# A nanobody against a Bradyrhizobium cyclase domain

The binder covers a largely hydrophobic face of strands, along with a tryptophan-bearing terminal loop, on an adenylate/guanylate cyclase domain-containing protein from Bradyrhizobium. All structures and binding changes here are computed, not measured.

Target: MTEQRVQRRLAAILAADVVGYSALMQRAEEATYAEFERLKRELIEPSLSRHEGRLIKTTGDGALAEFASPLAAMRCAVEIQDHLAEGSGPFKLRIGLNLGEVIVRVCPERLPWIA

Starting nanobody: QVQLQESGGGLVQAGGSLRLSCAASGSIFSIDAMGWYRQAPGKEREFVAGITSDGTPDYADSVKGRFTISRDNDTVYLQMNSLKPEDTAVYYCAADWIFEDPELIIIKYWGQGTQVTVSS

Modelled complex:
């Protein structure tokens, strides 16, 4: 492993969340949770893998991933949306794409303000 | 898509004041921190002031006591008082998403910048 303290790169960032997740949770909390976990495992994660995306974080209602290629990120987003449009599941996803910096710091004692 | 819109820059005489604003829109995830950075000609970009989602501010030593950062939801403000010619720079707003897993990972989006010029 390299001894670098800070690494930074430009990446295409894919961010997705479930439209109306709070309302779905109010109606059927356990079922909504289980169905979204299944969506993450069966659609989102495989699509990321096929397009060489790296999952950064999942939340209860969303996912965040990075890609080295903006084209790969766009193709991944389209693939996910196409599968959802063909299915009869309860979820619609809002997907956003942006270029952003990803900064990795190995051992800060405190949150840095990195210029 | 996340968009950062800066405003409030301009030309001001030394000793004067300016107020910068930066509004973030289009974020799917909550923004963990927002801040102001500046770059003067021929110099590297440097931190000026930042504020976390809990409202805790932080400042570069060169601006403490003169600049005040505040935040209202996804809009951040920088009140700049007692301006000096050395404060002349392009000021950039940035928004951070911060993850700790076992490494610290920051996703940072930058605004387009706004020029601040302080004449002597």
């Amino acid at each position: 492993m390299t001894e670098q303290r800070v690494q930074r790169r430009l990446a295409a960032i894919l961010a997705a969340d479930v439209v109306g997740y709070s309302a779905l949770m109010q109606r059927a909390e356990e079922a909504t949770y289980a169905e979204f976990e299944r969506l993450k495992r069966e659609l989102i994660e495989p699509s990321l893998s096929r397009h060489e995306g790296r999952l950064i974080k999942t939340t209860g209602d969303g996912a965040l991933a990075e890609f080295a290629s903006p084209l790969a990120a766009m193709r991944c987003a389209v693939e996910i949306q196409d599968h959802l449009a063909e299915g009869s599941g309860p979820f619609k996803l809002r997907i956003g794409l942006n270029l952003g910096e990803v900064i990795v710091r190995v051992c800060p004692e405190r949150l840095p303000w990195i210029a | 898509q996340v968009q950062l819109q800066e405003s409030g820059g301009g030309l001001v005489q030394a000793g004067g004041s300016l107020r910068l604003s930066c509004a973030a829109s289009g974020s799917i995830f909550s923004i963990d921190a927002m801040g102001w950075y500046r770059q003067a000609p021929g110099k590297e970009r440097e931190f000026v002031a930042g504020i976390t989602s809990d409202g805790t501010p932080d400042y570069a030593d060169s601006v403490k006591g003169r600049f005040t950062i505040s935040r209202d939801n996804d809009t951040v403000y920088l009140q700049m008082n007692s301006l000096k010619p050395e404060d002349t720079a392009v000021y950039y707003c940035a928004a951070d998403w911060i993850f700790e897993d076992p490494e610290l990972i920051i996703i940072k989006y930058w605004g387009q910048g706004t020029q601040v010029t302080v004449s002597s």

Numbering is sequential along each chain, with no antibody scheme, and residues are the binder's unless marked as the target's. Each trial mutates the best design so far and is compared with it. Only improvements carry forward.

## CDR3 and the neighbouring loops

Trial 1 makes D58→G, L104→K and I107→R. D58 hydrogen-bonds to target W113, L104 lies along target R105, and I107 rests on target I13 and L64. Does binding drop?

Prediction: Yes, sharply, and no reliable pose emerges. Positive charges beside target R105 and on a hydrophobic patch are plausible causes.

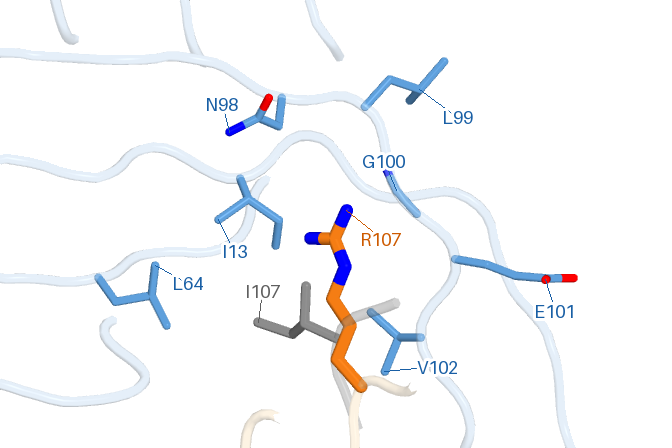
I107→R near target I13 and L64, with the old side chain gray, the new one orange and target residues blue. Dashes in these pictures mark polar contacts in a single prediction; a bond that most other predictions lack is treated as absent in the text.

Trial 2 makes M34→I in CDR1, where methionine only grazes target W113. How would you characterise the effect on the bound state?

Prediction: It is stabilised, and I34 is kept. Isoleucine also just grazes target W113, and contacts with target V104 and P108 fade. The contacts do not explain the gain; the branched side chain may steady the nanobody itself.

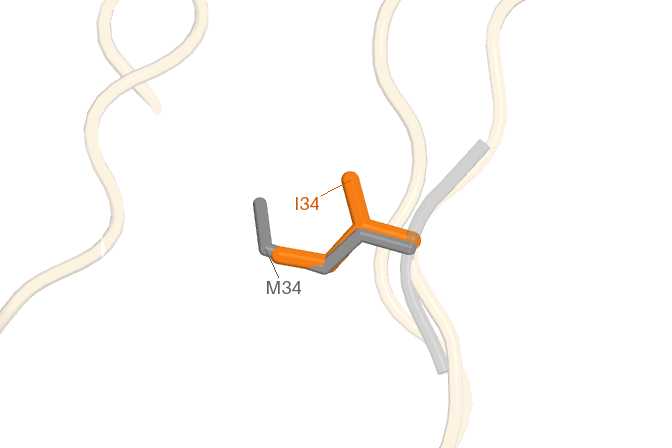
M34→I, with no target residue near enough to draw.

Trial 3 makes F99→R, L104→D and I107→M in CDR3. F99 rests on target I56, K57 and L64, L104 on target R105, and I107 on target I13. True or false: binding weakens.

Prediction: True. D104 keeps the backbone bond to target R105, M107 extends to target I56 and L64, and R99 bonds to target L55's backbone but leaves target K57 and L64. Adding charges at hydrophobic positions may outweigh the new contacts.

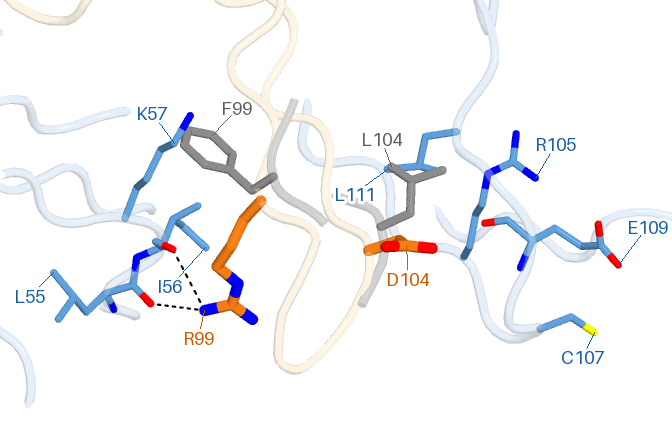
L104→D and F99→R near target I56, K57 and R105.

Trial 4 makes E100→P, L104→F and I105→H. E100 has no lasting contact, L104 pairs backbones with target R105, and I105 skims target V102 to V104. Claim: this variant binds better. Agree or disagree?

Prediction: Disagree; it binds far worse, with no dependable pose. Bulky rings may disturb CDR3's fit along the target strand.

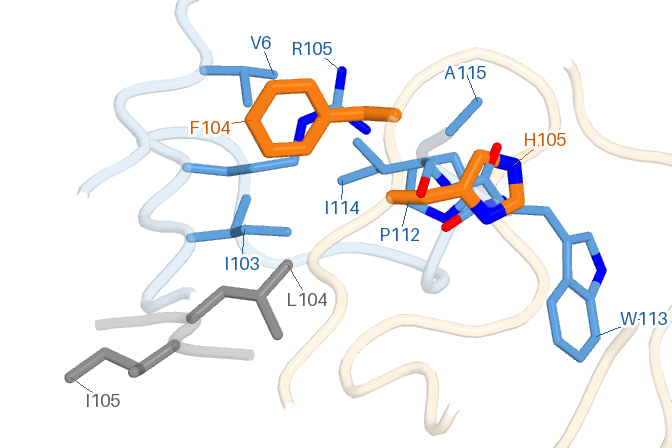
L104→F and I105→H laid onto the earlier design's pose, near target I103, R105 and P112.

## CDR1, CDR2 and the flanks of CDR3

Trial 5 makes I28→P, A33→M and G50→F. I28 covers target A15 to D17, A33 touches target W113, and G50 lies at that ring's edge. What binding outcome do you expect?

Prediction: Likely much impaired, with the pose uncertain. Larger side chains could crowd target W113, while proline could distort CDR1.

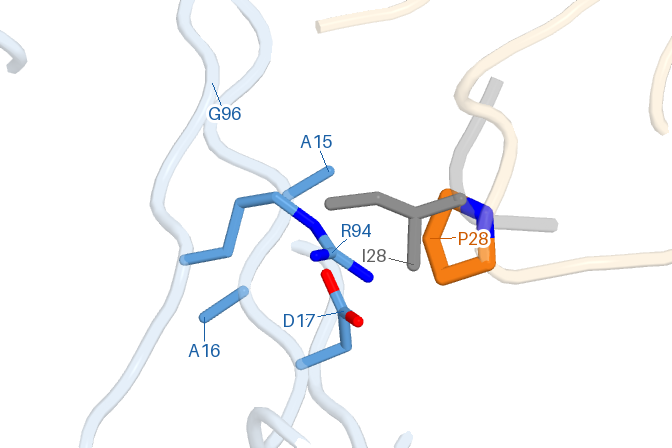
I28→P near target A15, A16 and D17.

Trial 6 makes I34→M, D54→G and K108→I. I34 grazes target W113 and D54 has no regular partner. K108 pairs backbones with target E101, touches target I103 and hydrogen-bonds to target I114's backbone. Does binding drop?

Prediction: Yes, steeply, leaving no credible pose. Undoing I34 probably hurts, and isoleucine cannot offer lysine's side-chain hydrogen bond.

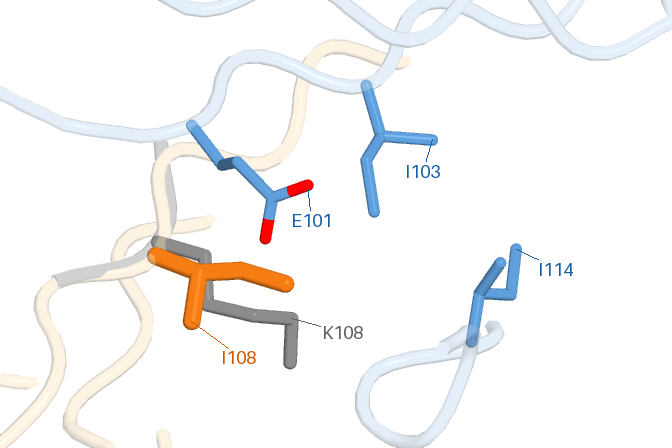
K108→I near target E101, I103 and I114.

Trial 7 makes D96→T at the base of CDR3, where aspartate has no persistent target contact. What happens to the bound state?

Prediction: It is greatly destabilised, and no pose is convincing. Contacts offer no explanation; in this sequence, D96 may help shape the loop.

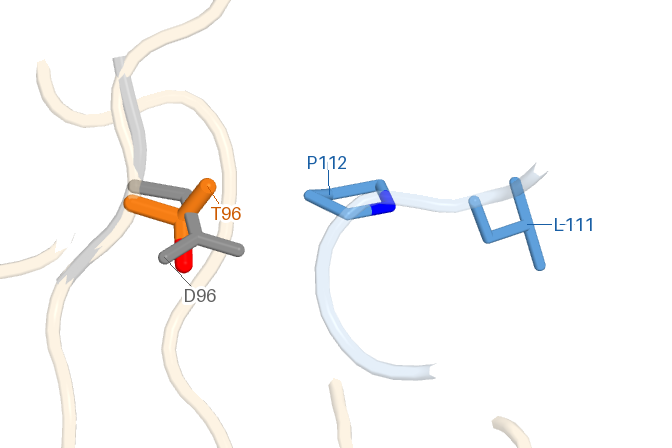
D96→T near target L111 and P112.

Trial 8 makes F29→Y, I98→G and F99→Y. F29 sits on target A63 and L64, I98 has no steady partner, and F99 covers target I56, K57 and L64. True or false: binding weakens.

Prediction: True. Y29 shifts to target D17 and R94, Y99 moves to target P112, and G98 remains unengaged. Both rings leave target L64, perhaps because hydroxyls suit that greasy patch poorly or because glycine loosens CDR3.

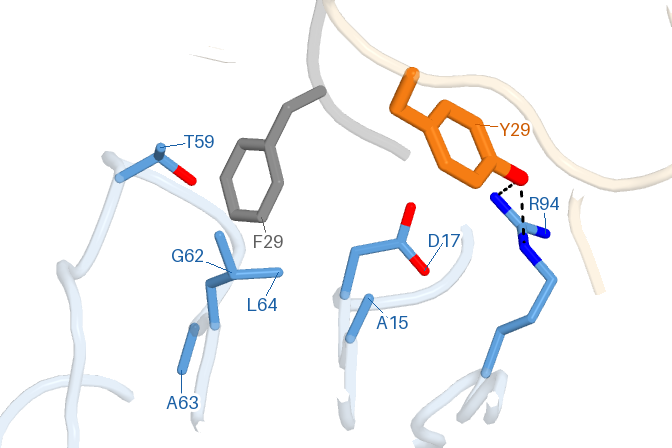
F29→Y near target D17, A63, L64 and R94.

Trial 9 makes I34→P, replacing a residue that scarcely reaches target W113. Claim: this variant binds better. Do you agree?

Prediction: Disagree; it binds far worse and lacks a trustworthy pose. Proline has no backbone NH and may disrupt the structure supporting CDR1.

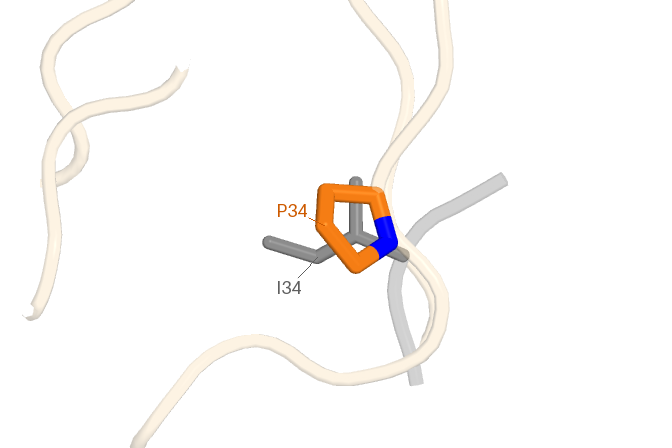
I34→P, with no target residue close enough to show.

Trial 10 makes D58→Q, I98→L and E103→Y. D58 hydrogen-bonds to target W113, I98 has no stable contact, and E103 brushes target V104. What is the expected binding outcome?

Prediction: Likely impaired. Q58 preserves the hydrogen bond, L98 reaches target P112, and Y103 lies against target V104 and V106. These added contacts leave the decline unexplained.

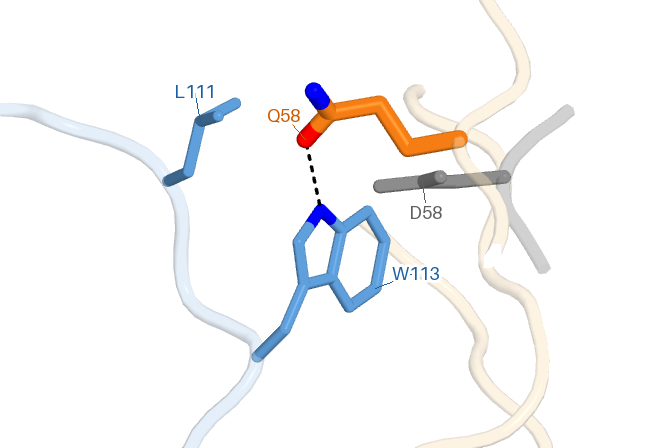
D58→Q near target L111 and W113.

## The target's edge strand and terminal loop

Trial 11 makes D96→T, W97→F and I106→V. Neither D96 nor W97 holds a target contact, while I106 pairs backbones with target I103. Does binding drop?

Prediction: No, it climbs, and all three mutations are kept. V106 retains the pairing and now nestles against target I103, T96 grazes target P112, and F97 stays unengaged. L104 trades target R105 for target V106. Since D96→T alone was predicted to be very harmful, its effect evidently depends on its companions, which may let CDR3 settle differently.

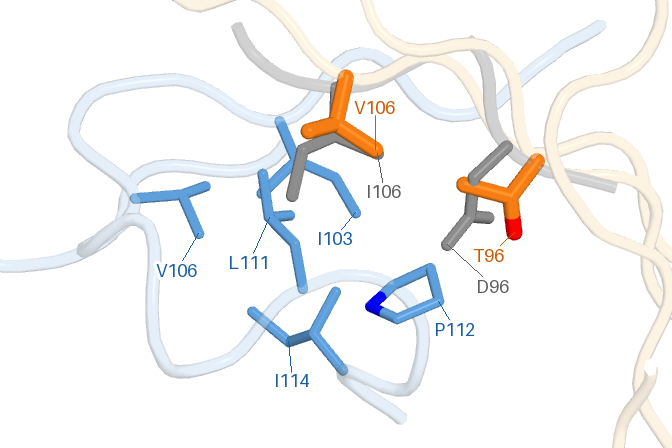
I106→V and D96→T near target I103, L111 and P112.

Trial 12 makes F99→L, replacing a ring that rests on target K57 and L64. How does the bound state respond?

Prediction: It is essentially unaltered, so F99 stays. Leucine keeps target K57 but loses target L64, suggesting that a smaller hydrophobic side chain suffices.

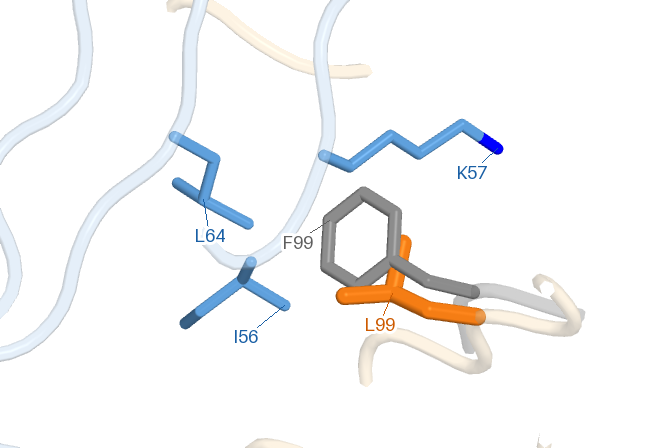
F99→L near target I56, K57 and L64.

Trial 13 makes D58→A, E100→P and D101→E. D58 hydrogen-bonds to target W113, E100 has no lasting partner, and D101 makes a backbone hydrogen bond with target K57. True or false: binding weakens.

Prediction: False, it strengthens, and all three carry forward. A58 touches target W113 without the hydrogen bond, P100 and E101 make no steady contact, and V106 gains target L111. Less charge beside the tryptophan or a stiffer CDR3 could help, but the mutations cannot be separated.

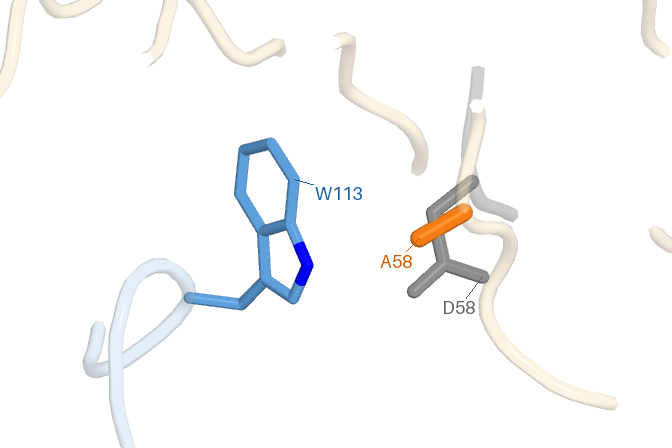
D58→A beside target W113.

Trial 14 makes I34→M, V106→I and K108→I. I34 grazes target W113, V106 touches target I103 and L111, and K108 bonds to the backbones of target E101 and I114. Claim: this variant binds better. Agree or disagree?

Prediction: Disagree; it binds far worse. M34 still only grazes the target and the backbone pairing survives, but I106 loses its packing and I108 loses the bond to target I114. Those losses may compound the reversal at position 34.

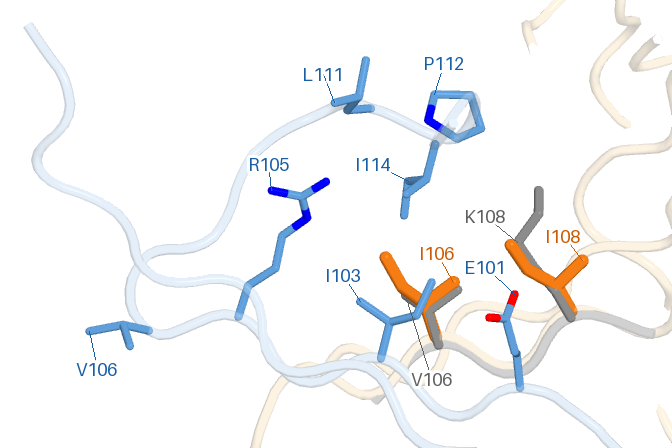
V106→I and K108→I near target E101, I103, L111 and I114.

## Around target W113 and the hydrophobic face

Trial 15 makes G35→T, where glycine lies at the fringe of target W113. What binding outcome do you expect?

Prediction: Likely severely impaired. T35 presses on target W113, while Y37 swaps its packing on that residue for a hydrogen bond to its backbone. Glycine probably leaves room the tryptophan needs.

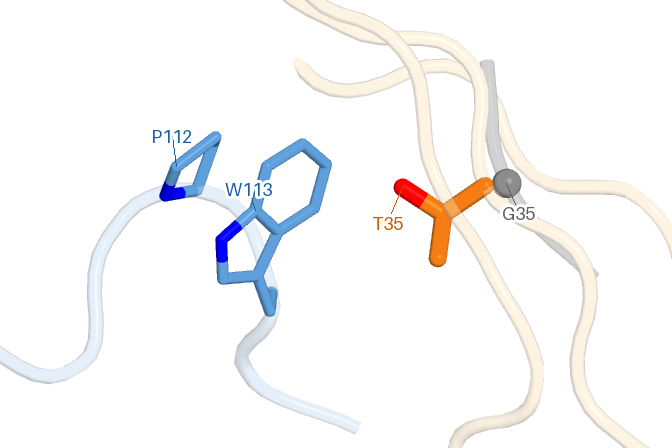
G35→T near target P112 and W113.

Trial 16 makes I34→T, G50→R and I98→V. I34 and G50 border target W113, and I98 now rests on target L111 and P112. Does binding drop?

Prediction: Yes, heavily, with no reliable pose. Arginine may crowd the tryptophan, as phenylalanine may have done, and threonine may support CDR1 less well.

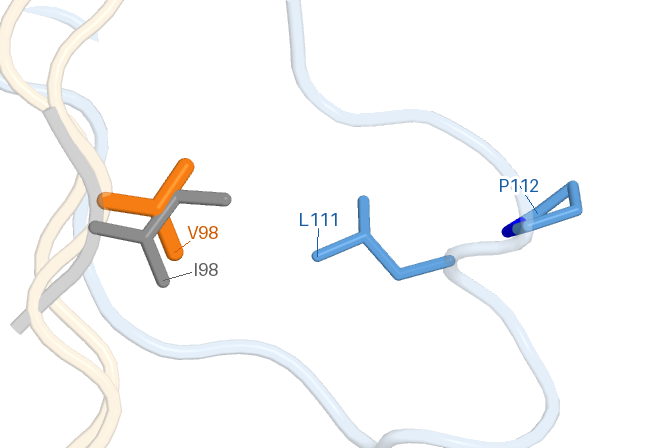
I98→V near target L111 and P112.

Trial 17 makes F29→Y, I107→L and Y109→I. F29 covers target A15, A63 and L64, I107 touches target I13, and Y109 spans target I13 and N98 to G100. What becomes of the bound state?

Prediction: It is strongly destabilised. Y29 shifts toward target T59 and bonds to target K57's backbone, L107 keeps target I13, and I109 merely skims its site. Losing the broad ring at 109 and displacing the one at 29 probably both contribute.

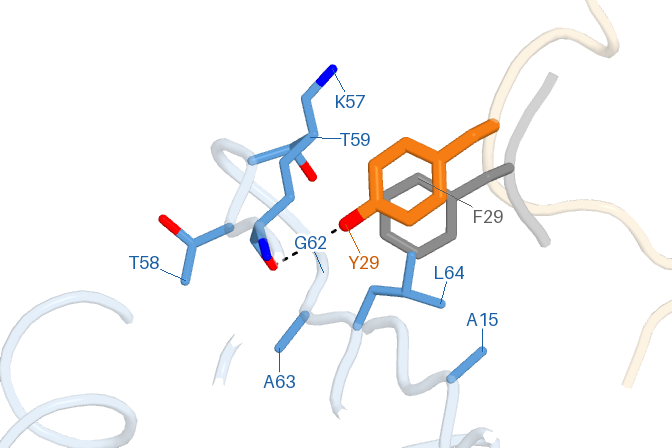
F29→Y near target K57, T59 and L64.

Trial 18 makes I98→N, L104→I and I107→L. I98 touches target L111 and P112, L104 meets target V106, P108 and L111, and I107 sits on target I13. True or false: binding weakens.

Prediction: True, by a wide margin, and the pose becomes uncertain. Polar asparagine may suit the hydrophobic loop poorly, and the other two mutations may spoil a close fit.

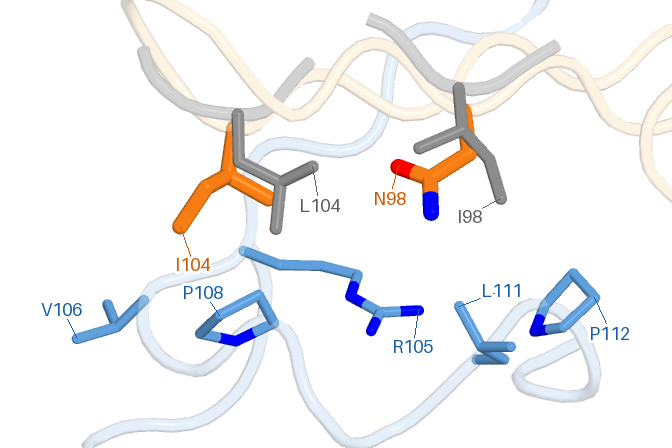
L104→I and I98→N near target V106, P108, L111 and P112.

Trial 19 makes I34→M, A58→D and V106→I. I34 grazes target W113, A58 touches it, and V106 lies against target I103 and L111. Claim: this variant binds better. Do you agree?

Prediction: Disagree; it binds far worse. M34 stays marginal, D58 regains its hydrogen bond and I106 adds target V106, yet F29 loses target A15 and I98 loses target P112. Local gains may come at the expense of overall fit.

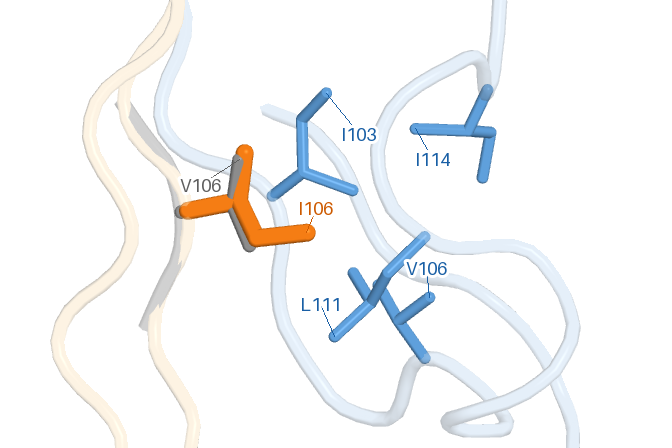
V106→I near target I103, V106 and L111.

## What this target wants

The best design comes from trial 13 and carries M34→I, D58→A, D96→T, W97→F, E100→P, D101→E and I106→V. It is predicted to bind far better than the start, with a confidently modelled interface.

Final nanobody: QVQLQESGGGLVQAGGSLRLSCAASGSIFSIDAIGWYRQAPGKEREFVAGITSDGTPAYADSVKGRFTISRDNDTVYLQMNSLKPEDTAVYYCAATFIFPEPELIVIKYWGQGTQVTVSS

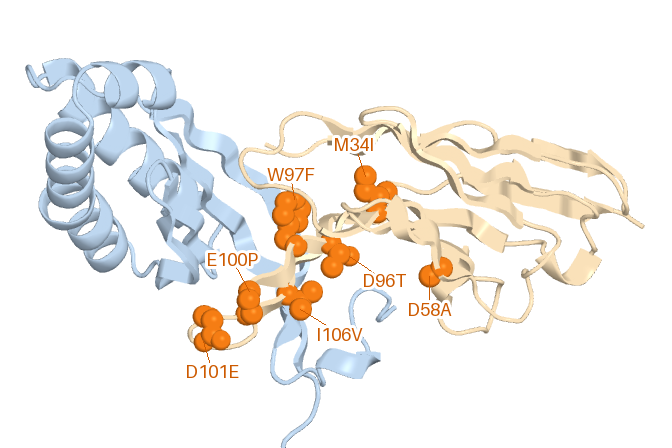
The final complex, with the target pale blue, the binder pale orange and side chains that differ from the start as orange spheres.

The predictions favor a CDR3 that pairs backbones with target I103 and E101 through V106 and K108, with the lysine also bonding to target I114. They favor hydrophobic side chains around it: I98 and L104 against the terminal loop, I107 and Y109 over target I13, I28 and F29 over target A15, and phenylalanine or leucine at 99. Much of this evidence comes from combined mutations.

Target W113 appears to want aromatic walls from Y37 and F47, with small residues at 33, 35, 50 and 58. Isoleucine is favored at 34 despite scarcely touching the target, and T96 only alongside F97 and V106. The predictions discourage bulk around target W113, charge at 104 or 107, tyrosine at 29, proline at 34, and adding contacts or hydrogen bonds at the cost of existing packing.